Mutations in a minibinder against a response regulatory domain-containing protein

The target was a response regulatory domain-containing protein from Actinomycetes, or possibly one domain of it.

Target sequence: MEIMVLQFGRLRCLIVDDSPRFSDTARRLLERQGITVVGTASNTADAVRSAAELQPDVILVDVELGAESGFELAERLDEDAFPAAVILISTHAEQDLADLIAGSPAVGFVSKSELSSEAIRDLLGAGDGTEGEPVAPVSGPRGR

Starting binder sequence: SPIEAKLKTPSDRDLFRVAEQLKGRVDDAKRRGGSTAQPYEMLELIAEELAEDPEVQRFVRSIL

Every structure and every effect on binding described here was computed rather than measured.

The first mutant carried Val18→Leu in the binder's second helix, and the predicted verdict was a roughly equivalent binder. Valine rested against target Lys112 and Ser113, and the longer leucine also reached target Phe22. The added hydrophobic contact brought no clear benefit, so the starting design remained the current lead.

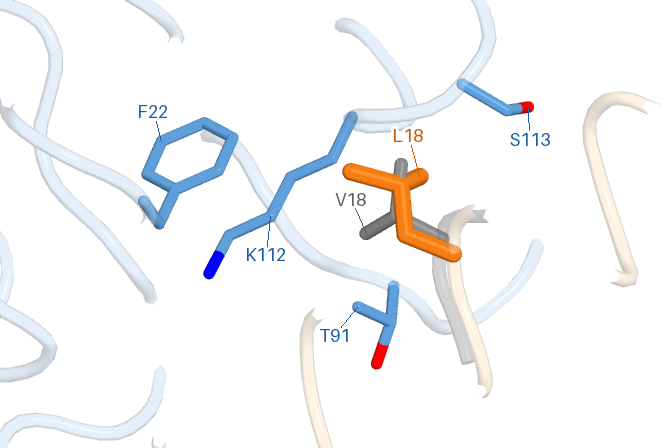
Val18→Leu, with the old side chain in gray, the new one in orange, and target Phe22, Thr91, Lys112 and Ser113 in blue. Each close-up shows one of several predicted models, with close polar atoms joined by dashes; a bond that most other predictions lack is treated as absent in the text.

For Leu22→His, a turn further along that helix, the computed consequence was worse binding. Leucine had packed against target Ser113, whereas histidine hydrogen-bonded to its backbone. That bond probably did not repay the cost of replacing nonpolar packing with a polar ring, and leucine was kept.

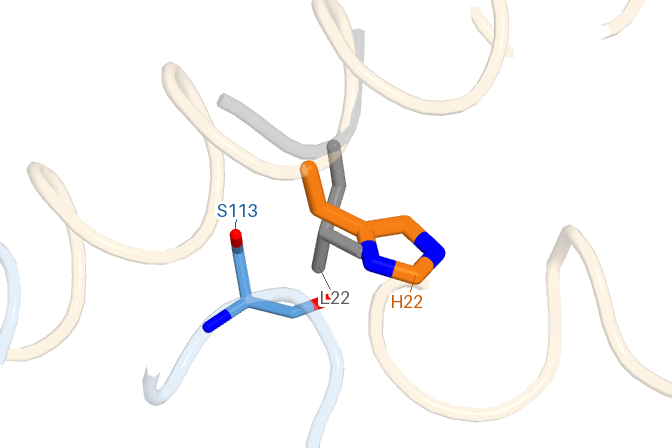
Leu22→His beside target Ser113.

Under Glu49→Arg, in the third helix, the modelled affinity moved downward. Glutamate had formed a salt bridge with target Arg28 while lying near the like-charged target Asp24. Arginine reversed this arrangement, pairing with Asp24 but bringing positive charge close to Arg28. Binder Glu48 also lost its bridge to Arg28, suggesting that satisfying this target arginine mattered more than pairing with the aspartate. The mutation was dropped.

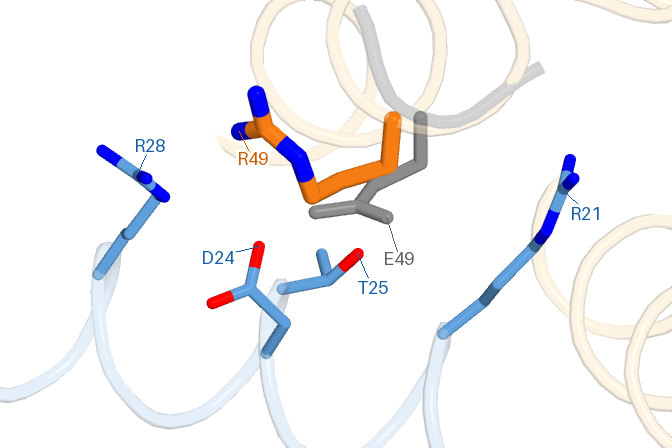
Glu49→Arg with target Arg21, Asp24, Thr25 and Arg28.

In the presence of Glu41→Gln, predicted binding appeared essentially unaffected. At this third-helix position, the amide preserved glutamate's hydrogen bond to target Gln33 but lost the packing against target Leu29. The negative charge seemed dispensable, and the current lead was unchanged.

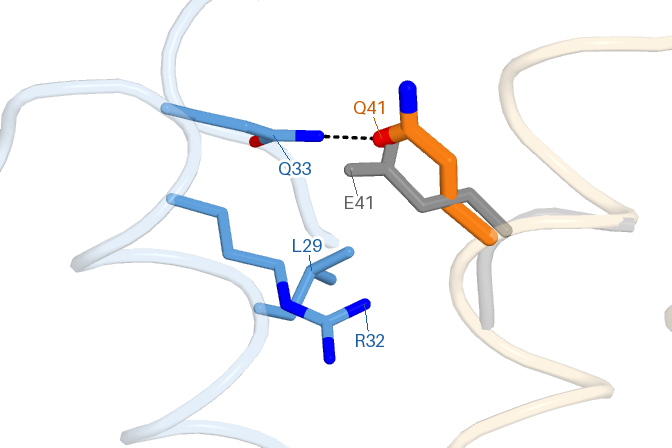
Glu41→Gln with target Leu29, Arg32 and Gln33.

With Leu15→Val, Met42→Ala and Leu50→Met, the binder was expected to bind far less avidly. Binder Leu15 had covered target Arg21 and Phe22, binder Met42 had lain against target Phe22, Thr25 and Leu29, and Leu50, in a binder loop, had only grazed Arg21. The mutant could not be placed reliably on the target and was discarded. Shrinking two side chains around the same hydrophobic patch plausibly undermined the fit, although no mutation's effect was isolated.

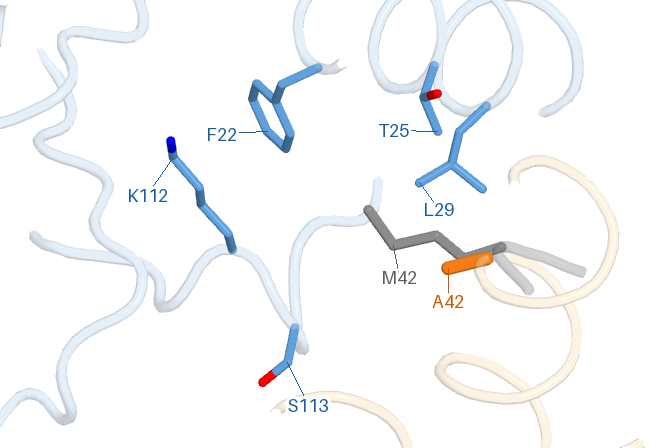
Met42→Ala with target Phe22, Thr25, Leu29, Lys112 and Ser113.

The predicted verdict on Leu50→Asp was an improved binder. The loop's glancing contact with target Arg21 became a hydrogen bond through the binder backbone. Elsewhere, binder Asp14 gained packing against target Ser19, while binder Met42 eased away from target Leu29. An acidic loop may have suited the nearby arginine, but a backbone bond does not require aspartate, so the reason was uncertain. This mutant became the current lead.

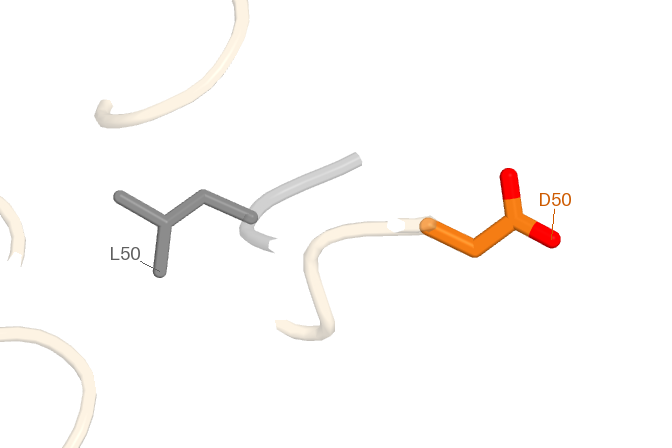
Leu50→Asp, with the old binder laid onto the new pose and no target residue near enough to draw.

The consequence of Glu41→His was a fall in predicted binding, and it was not kept. Histidine stayed against target Leu29 but gave up the hydrogen bond to target Gln33. Binder Gln21 also lost its packing with target Ser113, and binder Asp50 its bond to target Arg21, so the ring may have disturbed the wider fit.

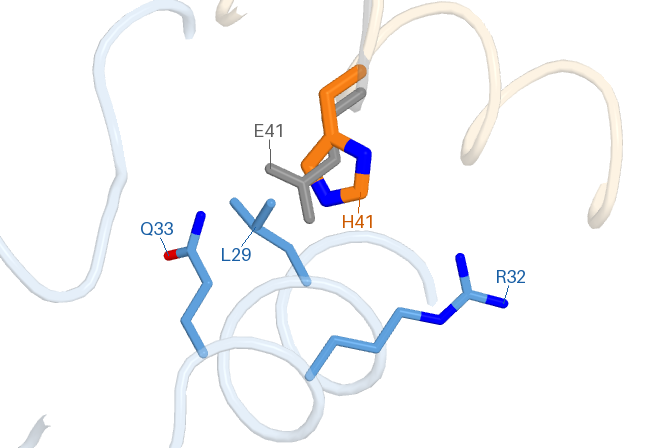
Glu41→His with target Leu29, Arg32 and Gln33.

Under Met42→Arg, computed affinity dropped steeply. Methionine sat only loosely against the target in the current lead, whereas arginine packed against target Leu29 and Ser113 and hydrogen-bonded to the backbone of target Lys112, Ser113 and Leu115. However, binder Glu41 lost its hold on target Leu29 and Gln33, and binder Val18 left Ser113. Burying a charge in partly hydrophobic surroundings probably cost more than the new bonds returned, and methionine stayed.

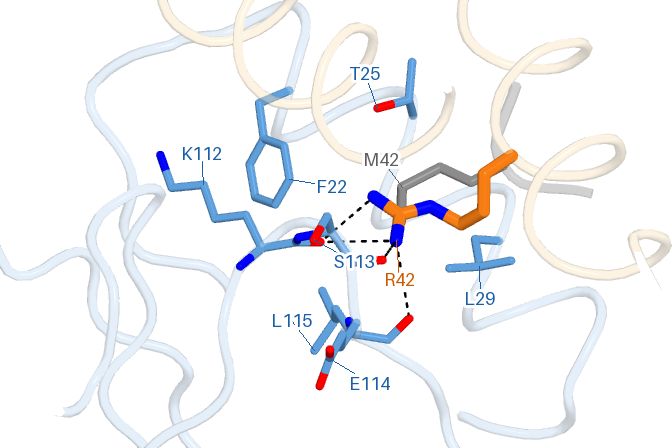
Met42→Arg with target Phe22, Thr25, Leu29 and Lys112 through Leu115.

With Glu41→Asp present, modelled binding appeared much the same, and the current lead stood. The shorter acid lost the hydrogen bond to target Gln33 and only brushed target Leu29 and Arg32. Neither the bond nor the packing therefore seemed essential, which made the lost bond an unlikely explanation on its own for the earlier histidine result.

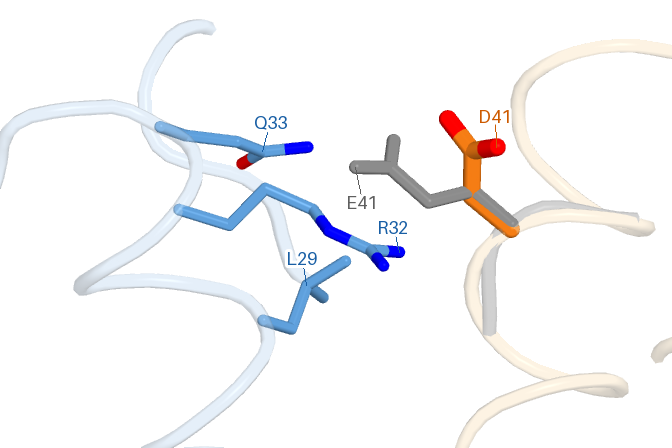
Glu41→Asp with target Leu29, Arg32 and Gln33.

A mutant combining Arg17→Lys, Glu41→Arg and Glu48→Asp was predicted to bind much less avidly. In the second helix, binder Lys17 still touched target Thr91 but lacked arginine's hydrogen bond to it. In the third, binder Arg41 met target Leu29 without bonding to target Gln33, and binder Asp48 lost the salt bridges to target Arg28 and Arg32, presumably for lack of reach. Any of these could have contributed, and none was carried forward.

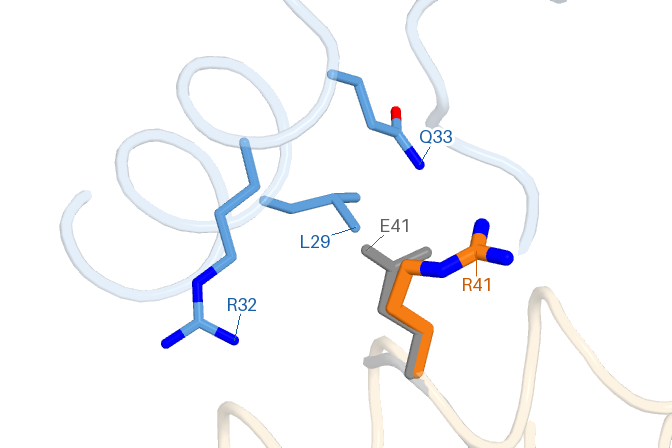
Glu41→Arg with target Leu29, Arg32 and Gln33.

For Asp14→Glu, in the second helix, the computed verdict was a better binder. Glutamate preserved the salt bridge to target Lys112 and the packing against target Ser19. It remained near target Asp62 but cleared target Asp17, so the extra length may have eased repulsion. Binder Gln57 also gained a hydrogen bond to target Arg21, although some packing was lost elsewhere. The mutation joined Leu50→Asp in the current lead.

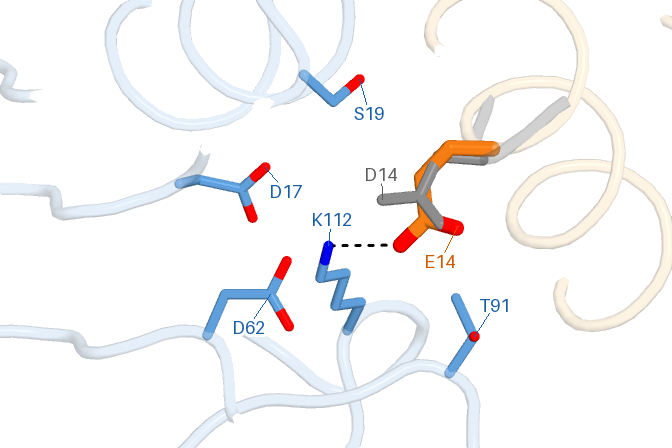
Asp14→Glu with target Asp17, Ser19, Asp62, Thr91 and Lys112.

The joint consequence of Leu15→Phe, Gln38→Leu and Gln57→Met was far worse predicted binding. Binder Phe15 reached target Phe22 as well as Arg21. In the third helix, binder Leu38 exchanged a hydrogen bond to the backbone of target Leu115 for packing against target Ser116. In the fourth, binder Met57 lost the bond to Arg21, as binder Ser11 and Glu49 lost their own polar links to it. The added nonpolar contact may have been poor compensation for disturbing this arginine, and the set was rejected.

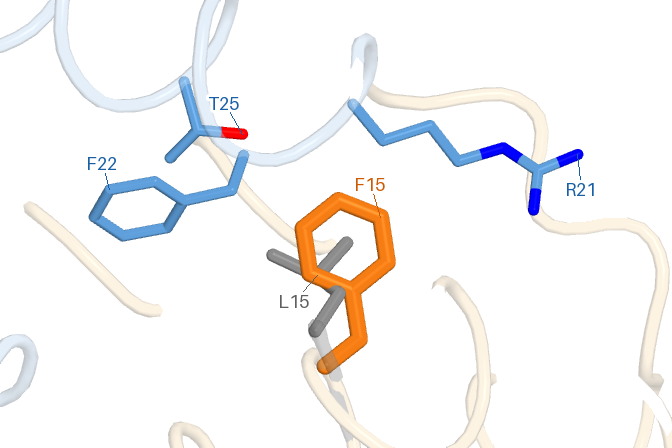
Leu15→Phe with target Arg21, Phe22 and Thr25.

Under Gln38→Pro, the expected affinity hardly moved. Proline made no lasting target contact, forfeiting the bond to the backbone of target Leu115, while binder Met42 gained packing against target Thr25. The glutamine's bond seemed expendable, but the current lead stayed as it was.

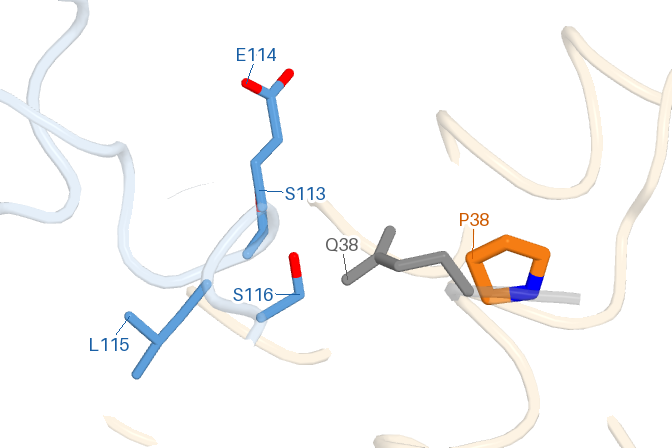
Gln38→Pro with target Ser113, Glu114, Leu115 and Ser116.

In the presence of Met42→Phe, Asp50→Leu and Asp53→Tyr, predicted binding appeared enhanced. Phenylalanine packed against target Thr25, Leu29 and Ser113, which methionine had only skimmed. Binder Asp50 no longer held a steady contact by this stage, and the restored leucine settled against target Arg21. In the same loop, binder Tyr53 grazed Arg21 just as the aspartate had. A rigid, nonpolar ring filling a loose spot was a plausible explanation, but the credit could not be divided. All three mutations entered the current lead.

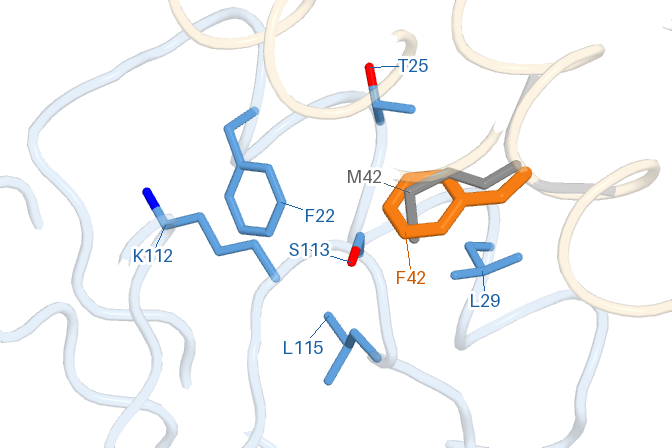
Met42→Phe with target Phe22, Thr25, Leu29, Lys112, Ser113 and Leu115.

With Arg17→Ile, the binder was expected to bind about as before. Arginine had no persistent target contact in the current lead. Isoleucine packed against target Thr91, but binder Glu14 lost its own contact there and came near the like-charged target Asp18. These changes may have offset each other, and arginine was retained.

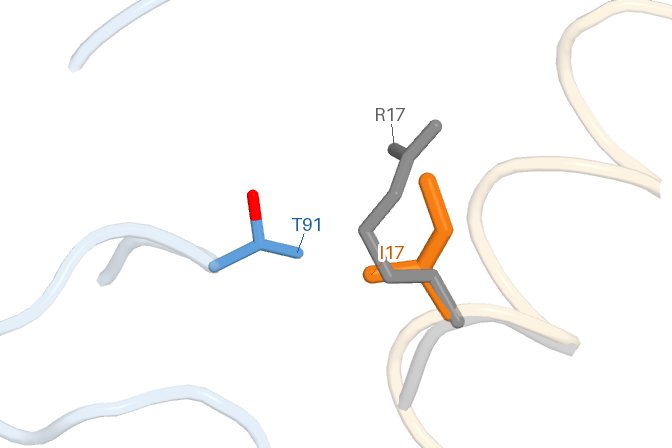
Arg17→Ile beside target Thr91.

The predicted verdict on Ser11→Ile, Val18→Leu and Glu49→His was a severely impaired binder. In the second helix, isoleucine still touched target Pro20 and Arg21 but could not replace serine's hydrogen bonds to target Ser19 and the Arg21 backbone. Histidine bonded to target Asp24 and Thr25 at the expense of salt bridges to target Arg21 and Arg28, and binder Glu14 lost its bridge to target Lys112. Binder Leu18 again reached target Phe22. Since it had been tolerated alone in the starting design, the other two mutations were the likelier causes, and the set was dropped.

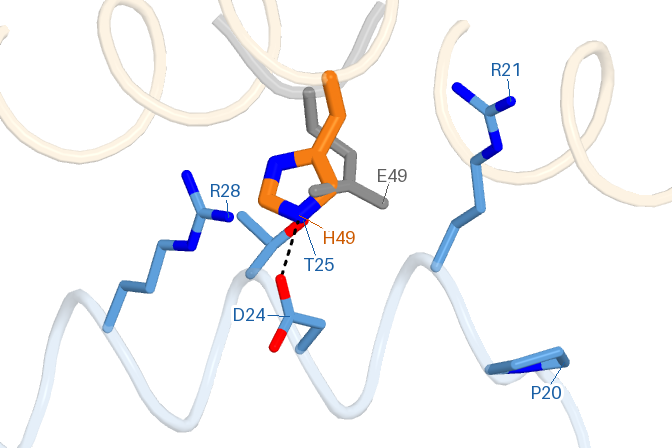
Glu49→His with target Pro20, Arg21, Asp24, Thr25 and Arg28.

Val18→Ile had little consequence, and computed binding held. Isoleucine added target Phe22 and Thr91 to valine's contacts with target Lys112 and Ser113, while binder Leu15 lost touch with Phe22. Packing seemed to have been redistributed more than improved, and valine stayed.

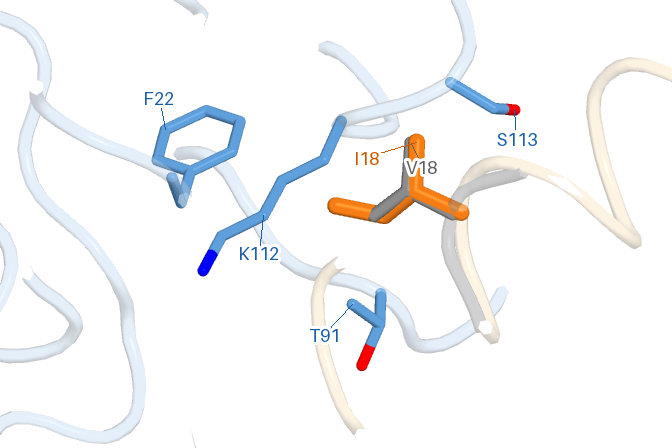
Val18→Ile with target Phe22, Thr91, Lys112 and Ser113.

Under Gln38→Gly, modelled affinity stayed roughly level. Removing the side chain abolished the hydrogen bond to the backbone of target Leu115 and the contact with target Ser116, while binder Val18 gained contact with target Phe22. As with proline, this suggested that the position contributed little, and the current lead was kept.

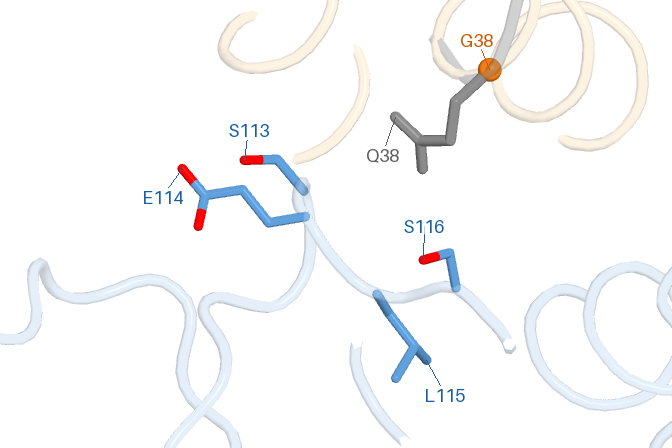
Gln38→Gly with target Ser113, Glu114, Leu115 and Ser116.

In the presence of Asp12→Glu, Val18→Ile and Leu50→Val, predicted binding appeared greatly diminished. Binder Glu12, in the second helix, lost aspartate's salt bridge to target Arg21 despite having the same charge, and binder Val50 lost leucine's packing against that arginine. Binder Ile18 repeated the contacts it had made harmlessly on its own. That pointed toward the two mutations around Arg21 without separating them, and the mutant was set aside.

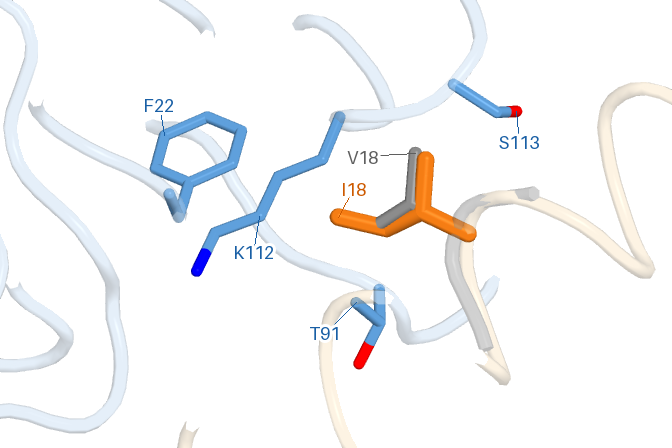
Val18→Ile in the combined mutant, with target Phe22, Thr91, Lys112 and Ser113.

The best design overall carried Asp14→Glu, Met42→Phe and Asp53→Tyr, with binder position 50 back at its original leucine. It was predicted to bind far better than the starting design, and its interface was modelled with confidence.

Final binder sequence: SPIEAKLKTPSDRELFRVAEQLKGRVDDAKRRGGSTAQPYEFLELIAEELAEYPEVQRFVRSIL

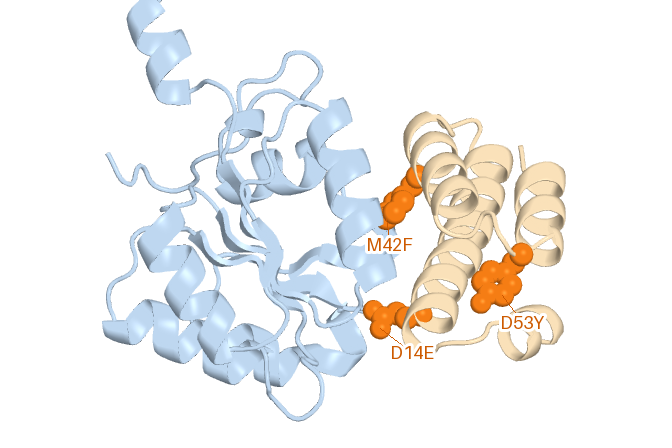
The final complex, with the target in pale blue, the binder in pale orange and side chains that differ from the start as orange spheres.

The predictions favored a binder that laid nonpolar side chains over target Phe22, Thr25, Leu29 and Ser113. Binder Leu15, Val18, Leu22, Phe42 and Leu45 supplied them, with leucine or isoleucine about as good at position 18. Around this centre, they favored acids of suitable reach: binder Glu14 for target Lys112, binder Glu48 and Glu49 for target Arg28, and binder Asp12, Glu49 and Glu52 for target Arg21. The small, hydrogen-bonding Ser11 and the nonpolar Leu50 of the binder completed the setting around Arg21.

Binder positions 17, 38 and 41 were more forgiving, although histidine at 41 was disfavored. The predictions also argued against histidine at binder position 22 and arginine at 42 or 49. Less directly, because the evidence came from combined mutations, they argued against shrinking the central hydrophobic side chains or giving up the polar contacts with target Arg21 and Arg28.